The target is a HEPN domain-containing protein from Oscillatoriales.

Target sequence, possibly one domain of the protein: MDNNSDTYGRTIYLGASRRRLEDAEALYNQERWNGAIYMGGYAIECALKSLLCHEEDIVNFKKTKVFKRLKGSNLHDLEQLLEASYICKGVKDSKKDQSLKKAWDTVKLWQNDKLRYSDKKGDKIEASKFIYAVKILHGYFLAKLQAY

Starting minibinder: MDIDIEEITIEKVRELLESGKLTDLFFDFVDGLMDSEDISEEDMELFDALSPVMHKNGIIKYQNGEIEIEDLGDISEEEFVELVKKLLKKLQ

The predicted pose of the binder on its target:
Amino acid sequence: MDNNSDTYGRTIYLGASRRRLEDAEALYNQERWNGAIYMGGYAIECALKSLLCHEEDIVNFKKTKVFKRLKGSNLHDLEQLLEASYICKGVKDSKKDQSLKKAWDTVKLWQNDKLRYSDKKGDKIEASKFIYAVKILHGYFLAKLQAY
Amino acid sequence: MDIDIEEITIEKVRELLESGKLTDLFFDFVDGLMDSEDISEEDMELFDALSPVMHKNGIIKYQNGEIEIEDLGDISEEEFVELVKKLLKKLQ
């Protein structure tokens, strides 16, 4: 990352978000429910970090106002990342499309540390809901990144 | 007639998906399953059939402003309509 130009910081996180979504889908198809949820949350985290870089017109996420304000484990807090973005109201208050809000209400409960150290395989129905919610949000975030 | 579930077409399904209503219905269905102490075989069969189709259609809605129901996997548009009908009947 440190050797990238101004445009690659956003692109790198965007690429990482796509790979984490692929990982989540692969784990889901292998009936690895909690593993899929774990990777799905990172797909959203990476997409949000790319979006924040874009919104601040900053290549390196470590130089964003968000990074300077949030430290350590708080940089995995999806709600704080979304709240820092310009699109927060569009996700949380979409009166014409409740699916974004419902998808967010599902994904915002993601806690990476609890999933990382859990010995539970998880639940198929919960994982299906989570992966679907991730795909909805990921598509929305990509659309916002591409609108530029 | 009422909102007649039996008369739903693929065009109506597109409307439900584009408005976010179909997504809302799927979330409601899944929430009901997660809250249930005893999930019926019929409900699990509906979930197993519907879940993968919903997963494929959830991404493209925002990319181009339209929903394209082209990659339904192993089911046809008619089969997808029947699954949506079952979903609506279950939730009413």
């Amino acid at each position: 990352m440190d050797n990238n130009s101004d445009t690659y910081g956003r692109t790198i996180y965007l690429g990482a978000s796509r790979r984490r979504l692929e990982d989540a889908e692969a784990l889901y198809n292998q009936e690895r429910w909690n593993g899929a949820i774990y990777m799905g949350g990172y797909a959203i985290e990476c997409a949000l970090k790319s979006l924040l870089c874009h919104e601040e017109d900053i290549v390196n996420f470590k130089k964003t106002k968000v990074f300077k304000r949030l430290k350590g484990s708080n940089l995995h807090d999806l709600e704080q990342l979304l709240e820092a973005s310009y699109i927060c109201k569009g996700v949380k208050d979409s009166k014409k499309d409740q699916s974004l809000k419902k998808a967010w209400d599902t994904v915002k409960l993601w806690q990476n540390d609890k999933l990382r150290y859990s010995d539970k395989k998880g639940d198929k129905i919960e994982a299906s809901k989570f992966i679907y919610a991730v795909k909805i949000l990921h598509g929305y975030f990509l659309a916002k990144l591409q609108a530029y | 007639m009422d909102i007649d579930i039996e008369e739903i077409t693929i065009e109506k399904v597109r409307e439900l998906l584009e408005s976010g209503k179909l997504t809302d219905l799927f979330f409601d269905f899944v929430d009901g399953l997660m809250d249930s102490e005893d999930i019926s075989e019929e409900d699990m069969e509906l979930f197993d059939a519907l879940s993968p189709v919903m997963h494929k259609n959830g991404i493209i809605k925002y990319q181009n402003g339209e929903i394209e129901i082209e990659d339904l996997g192993d089911i046809s548009e008619e089969e997808f309509v029947e699954l949506v009908k079952k979903l609506l009947k279950k939730l009413q």

All structures and changes in binding described here came from computation, not experiment.

The first round changed binder His55 to Phe, and predicted binding was greatly reduced. From helix 3, the histidine had rested against target Tyr28, Ser128, Ile131 and Tyr132 and hydrogen-bonded to Ser128. Phenylalanine keeps a flat ring but lacks the polar nitrogens, so lost hydrogen bonding was a plausible cause. The variant could not be placed reliably on the target, leaving its contacts unknown.

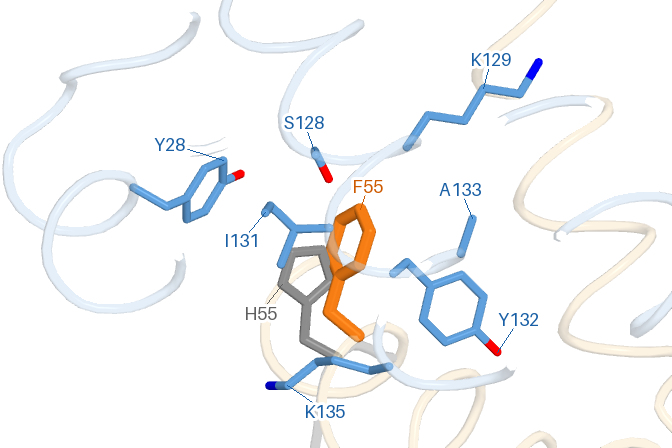
His55 to Phe overlaid on the earlier pose near target Ser128 and Tyr132, with the old side chain gray, the new one orange and target residues blue. The close-ups each come from a single predicted structure, whose polar contacts are dashed; the text goes by what most predictions agree on, which may be fewer bonds.

Round two combined Phe27 to Val, Ile39 to Val and Tyr62 to Leu in the starting binder, which was then predicted to bind far worse. Phe27, on helix 2, had reached target Lys102, Ala103, Lys129, Tyr132, Ala133 and Ile136, whereas valine reached only Tyr132. Leu62 lost the tyrosine's hydrogen bond to target Asp97 and its packing against Leu100, Ile136 and Tyr140, and Val39 lost a glancing touch on target Ile125. Shrinking the aromatics probably left hydrophobic surface uncovered, though the replacements were not separated here.

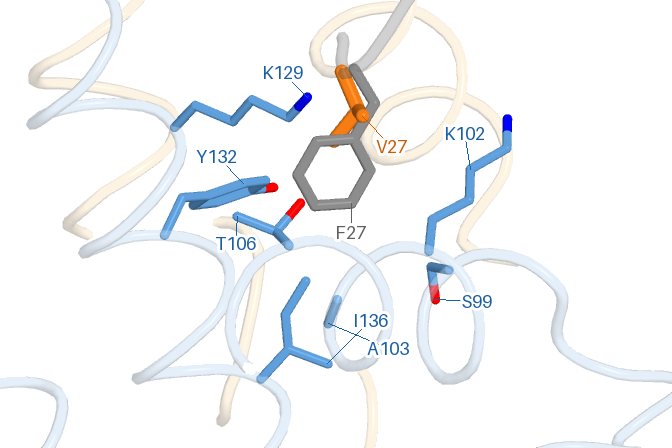
Phe27 to Val, with target Lys102, Ala103, Lys129, Tyr132 and Ile136.

Met54 to Gln, Ile59 to Asp and Lys61 to Ala came next, and together were expected to reduce affinity. The binder gave up Met54's contact with target Tyr132 and Lys61's bonds to target Asp97 and Ser99. Asp59 gained a salt bridge to target Lys135, but also sat near the like charge of target Glu25, which may have offset that gain.

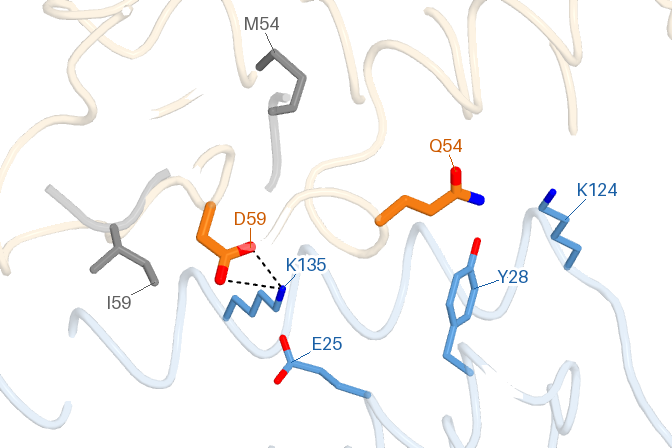
Ile59 to Asp and Met54 to Gln, with target Glu25, Tyr28, Lys124 and Lys135.

Round four tried Phe27 to Val alone, giving what was expected to be a much weaker binder. No dependable binding arrangement emerged. This replacement was therefore damaging without its companions from round two, presumably because a short, branched side chain cannot span the target patch that the phenyl ring had covered.

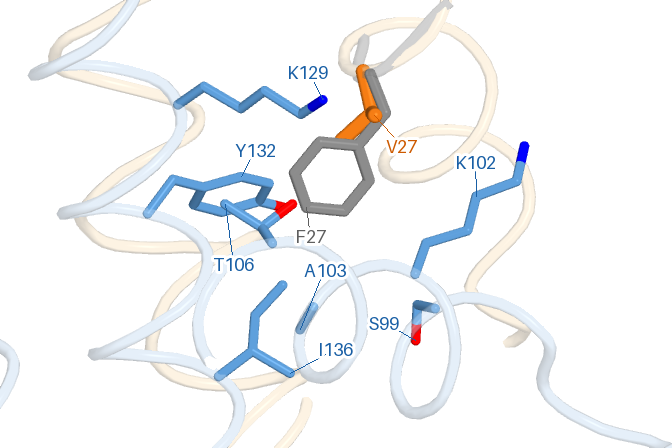
Phe27 to Val overlaid on the earlier pose, near target Ala103, Tyr132 and Ile136.

With Lys61 to Ala alone, predicted binding was essentially unchanged, and the starting sequence remained the best design so far. This binder loop position lost its salt bridge to target Asp97 and its hydrogen bond to Ser99, while binder Tyr62 gained packing against Asp97. Charged pairs often contribute little when water competes for them, which may have applied here. The loss in round three thus more likely involved positions 54 or 59.

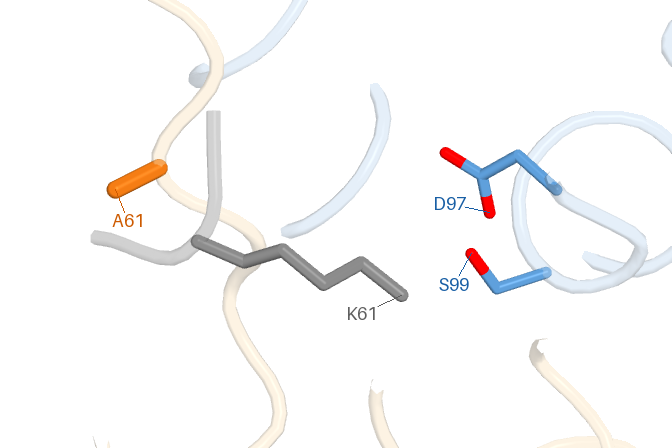
Lys61 to Ala, with target Asp97 and Ser99.

Round six made the replacements Phe27 to Leu, Asp48 to Asn and Ser51 to Gly, and predicted binding fell sharply. Binder Asp48 had formed a salt bridge with target Lys124, and binder Ser51 a hydrogen bond with target Ser128. The new complex was too uncertain to read. The missing ring, charge and hydroxyl could each have mattered, as could glycine's tendency to loosen a helix.

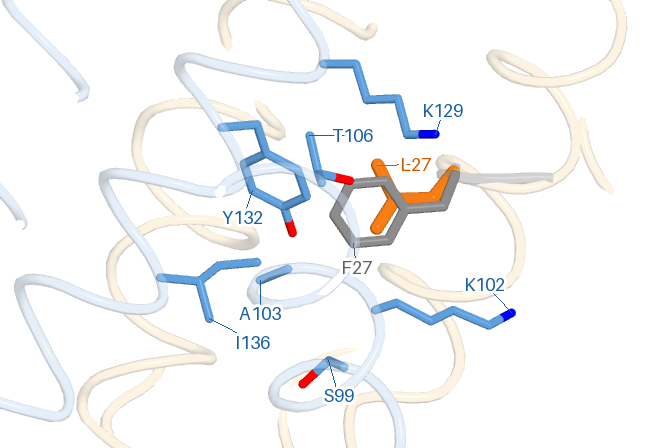
Phe27 to Leu overlaid on the earlier pose, near target Lys102, Lys129 and Tyr132.

A variant carrying Asp24 to Trp, Phe47 to Ile and Asp48 to Tyr was predicted to bind much worse. In the starting binder, Asp24 had touched target Gln98, and Phe47 had lain across target Lys124, Ile125 and Ser128. Bulky rings in place of small acids may have crowded the interface, and Tyr48 could not keep the salt bridge, but without a trustworthy pose the cause stayed open.

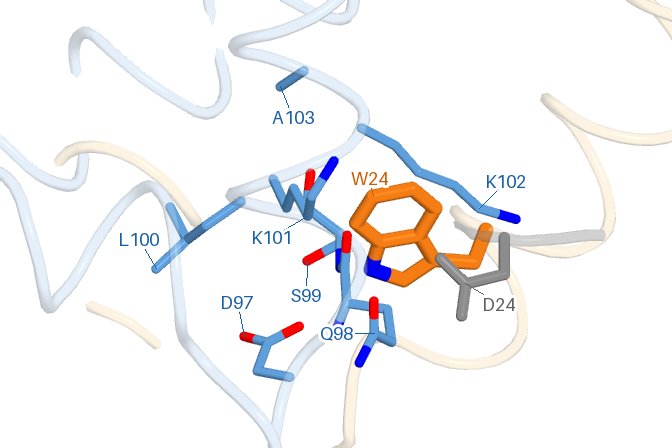
Asp24 to Trp overlaid on the earlier pose, near target Gln98, Ser99 and Lys102.

In round eight, Phe27 to Asn, Phe47 to Lys and Lys61 to Glu were expected to reduce affinity severely. Again the binder had no reliable placement. Its packing rings at 27 and 47 had become polar or charged, and an acid replaced the lysine that had paired with target Asp97. Lost hydrophobic burial and charge repulsion were both reasonable suspects.

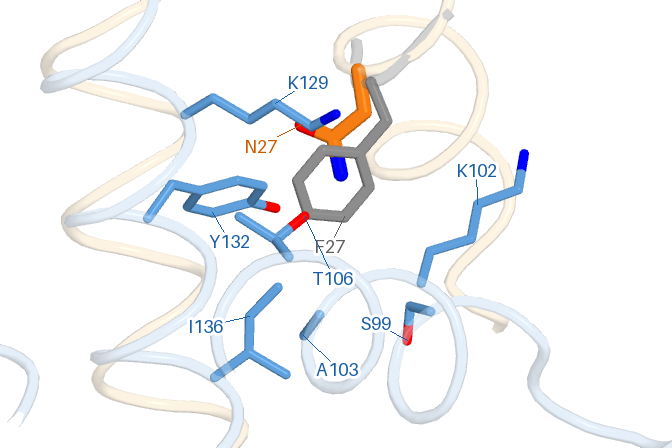
Phe27 to Asn overlaid on the earlier pose, near target Ala103, Lys129 and Ile136.

Changing binder Asp31 to Arg by itself greatly reduced predicted binding. The aspartate on helix 2 had made a salt bridge with target Lys129, which arginine merely grazed. Binder Met34 also traded target Ile125 for Lys129, and binder Lys61 lost its hydrogen bond to target Ser99. Unlike round five, this reversed a charge instead of just removing it, so repulsion may have added to the cost.

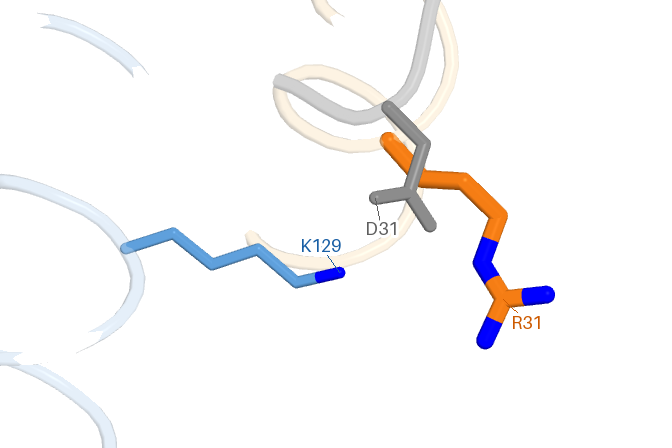
Asp31 to Arg, with target Lys129.

Round ten changed His55 to Tyr, and the result was expected to be a far weaker binder. It yielded no credible complex. Tyrosine can form hydrogen bonds, but its hydroxyl sits much farther out than histidine's nitrogens. Taken with the phenylalanine result, this suggested that the site around target Ser128 suits a ring that is both compact and polar.

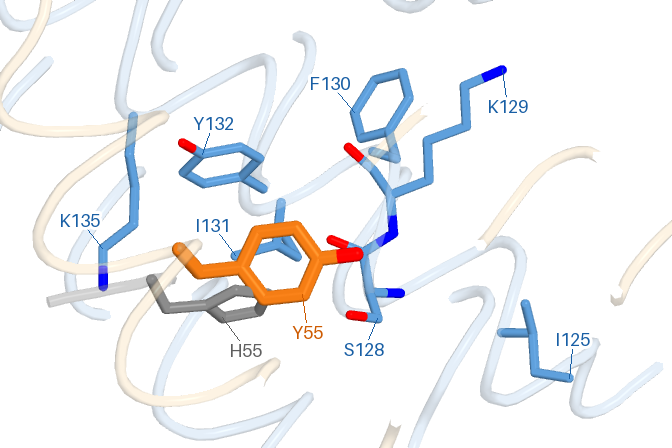
His55 to Tyr overlaid on the earlier pose, near target Ser128, Ile131 and Tyr132.

With Gly58 to Ala, the binder was predicted to bind better. Glycine had only brushed target Tyr132, while alanine's methyl group settled against it. The replacement probably filled a small gap, and may also have steadied helix 3, since alanine favors helices much more than glycine does. This became the best design so far.

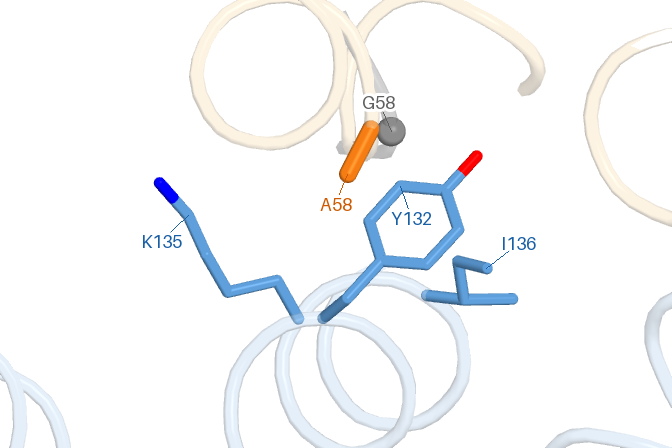
Gly58 to Ala, with target Tyr132, Lys135 and Ile136.

Round twelve added Phe26 to Val, Ile59 to Leu and Lys61 to Tyr to the Ala58 design, and predicted binding was much reduced. Val26 scarcely reached target Tyr132, where the phenylalanine had packed, and Tyr61 barely met target Asp97. The binder shifted, with position 59 leaving target Lys135 for Leu142, Ala143 and Tyr148, and binder Thr23 letting go of target Ser99 and Tyr132. Disturbed packing around Tyr132 may have contributed, but no single replacement could be blamed.

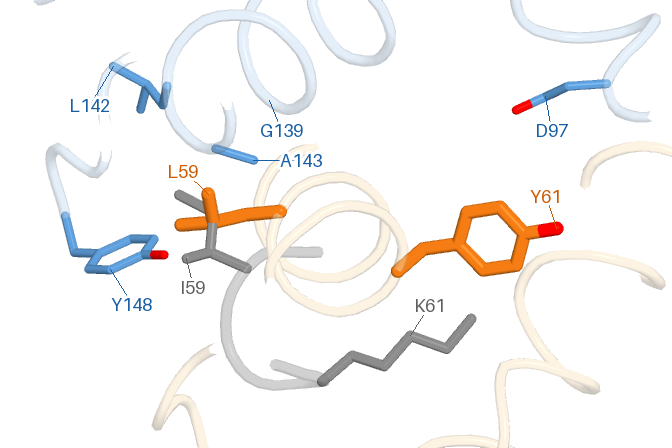
Ile59 to Leu and Lys61 to Tyr, with target Asp97, Leu142, Ala143 and Tyr148.

Gly73 to Ala, also made in the Ala58 design, was expected to reduce affinity greatly. Neither residue at this binder loop position made lasting contact with the target. Elsewhere, binder Asp24 and Met44 lost packing against target Lys102 and Ile125 respectively, and binder His55 lost a backbone hydrogen bond to target Lys135. An altered loop shape was possible, but local contacts did not explain the result.

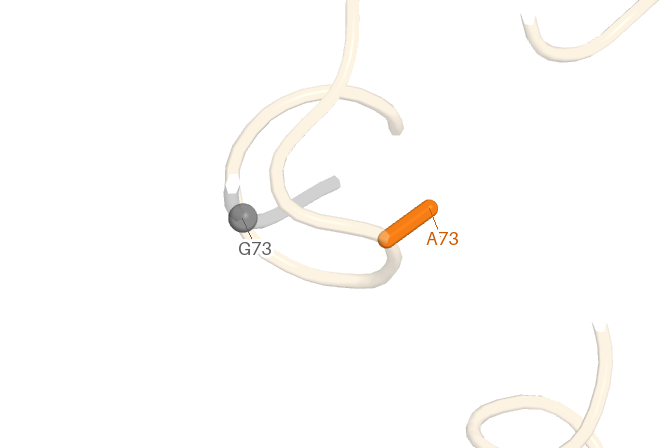
Gly73 to Ala, with no target residue near enough to be drawn.

Round fourteen combined Asn57 to Tyr, Ile59 to Glu and Gly73 to Ala, and predicted binding improved over the Ala58 design. Binder Glu59 kept the packing against target Lys135 and added a salt bridge to it, despite lying near target Glu25. Positions 57 and 73 had no steady target contact before or after. Binder His55 lost target Tyr28 and exchanged its backbone bond to Lys135 for a new hydrogen bond and packing there. Binder Gln63 reached target Tyr148, while binder Phe47 left target Lys124.

The salt bridge is a tempting explanation, but Asp59 had made one too in a variant predicted to bind worse, and neither acid was tried alone. Nor did the contacts reveal why Ala73 was now tolerated. All three replacements were carried forward with Ala58 as the best design so far.

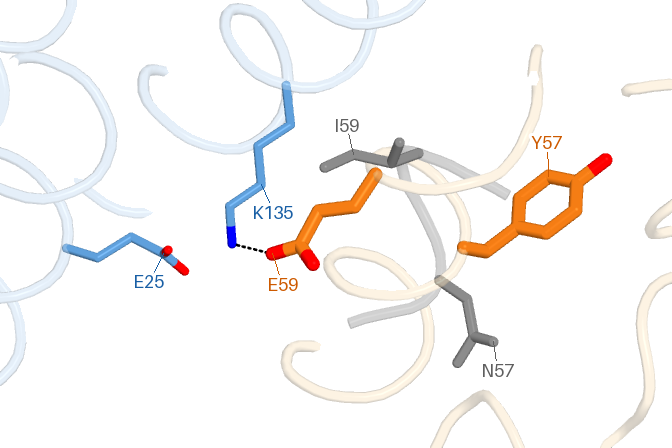
Ile59 to Glu and Asn57 to Tyr, with target Glu25 and Lys135.

On that background, Ser51 to Lys was expected to give a weaker binder. Lysine still hydrogen-bonded to target Ser128 and added packing against Ser128 and Ile131, although binder Asp24 lost a backbone hydrogen bond to target Lys102. The extra contact may have been outweighed by the cost of confining a long, positive side chain near a lysine-rich target helix. Ser51 was kept.

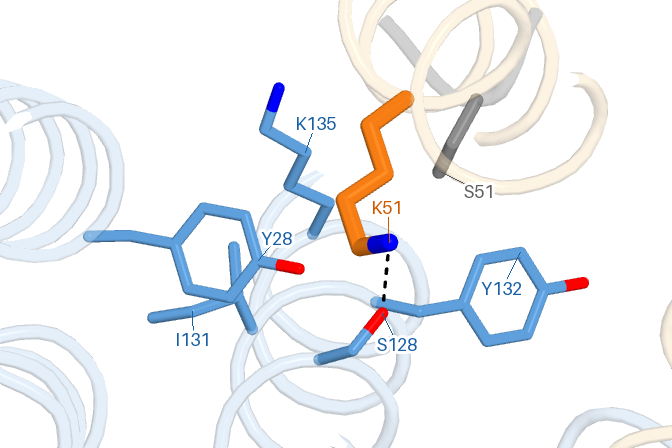
Ser51 to Lys, with target Tyr28, Ser128 and Ile131.

Round sixteen changed binder Tyr62 to Met, and predicted binding was reduced. Tyrosine had hydrogen-bonded to target Asp97 while nestling against Leu100, Ile136, Gly139 and Tyr140. Methionine instead lay against target Leu21, His138 and Gly139, and binder Gln63 lost target Tyr148. A flexible hydrophobic chain apparently could not stand in for a ring with a polar tip, so Tyr62 stayed.

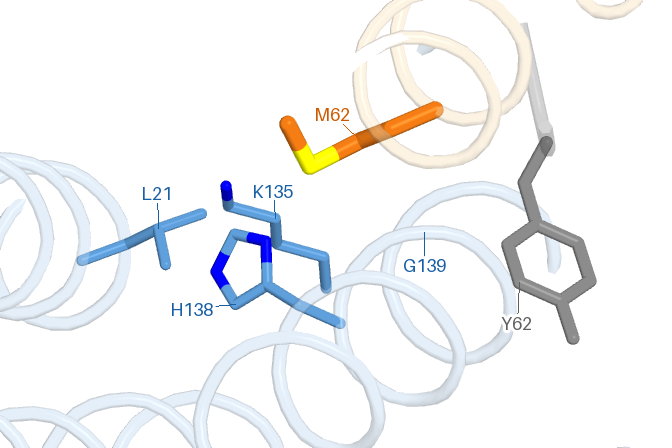
Tyr62 to Met, with target Leu21, His138 and Gly139.

The best design overall came from round fourteen and was predicted to bind far better than the start. It carried Asn57 to Tyr, Gly58 to Ala, Ile59 to Glu and Gly73 to Ala.

Its sequence: MDIDIEEITIEKVRELLESGKLTDLFFDFVDGLMDSEDISEEDMELFDALSPVMHKYAEIKYQNGEIEIEDLADISEEEFVELVKKLLKKLQ

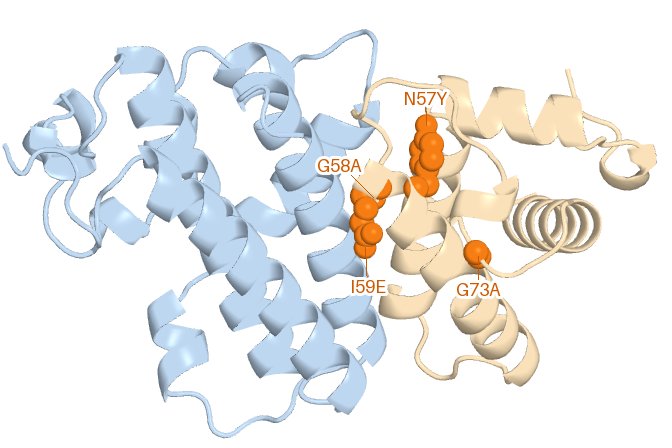
The whole final complex, with the target pale blue, the binder pale orange and side chains that differ from the start as orange spheres.

For this target, the predictions favored a binder whose helices 2 and 3 surround target Tyr132, using Thr23, Phe26, Phe27, Met54, His55 and Ala58. Single replacements gave the clearest guidance for the binder: a large aromatic at 27, a compact polar histidine at 55 facing target Ser128, alanine over glycine at 58, and an acid at 31 opposite target Lys129. They also favored serine over lysine at 51, and a tyrosine at 62 linking target Asp97 to the nearby hydrophobic patch. Support for Phe26, Phe47, Asp48 and Glu59 came only from combined replacements, while the Lys61 salt bridge appeared dispensable.

The predictions argued against shrinking the binder's interface aromatics, enlarging the ring at 55, or putting positive charge at 31 or 51. They also urged care with loop position 73, where alanine's effect appeared to depend on the replacements that came with it.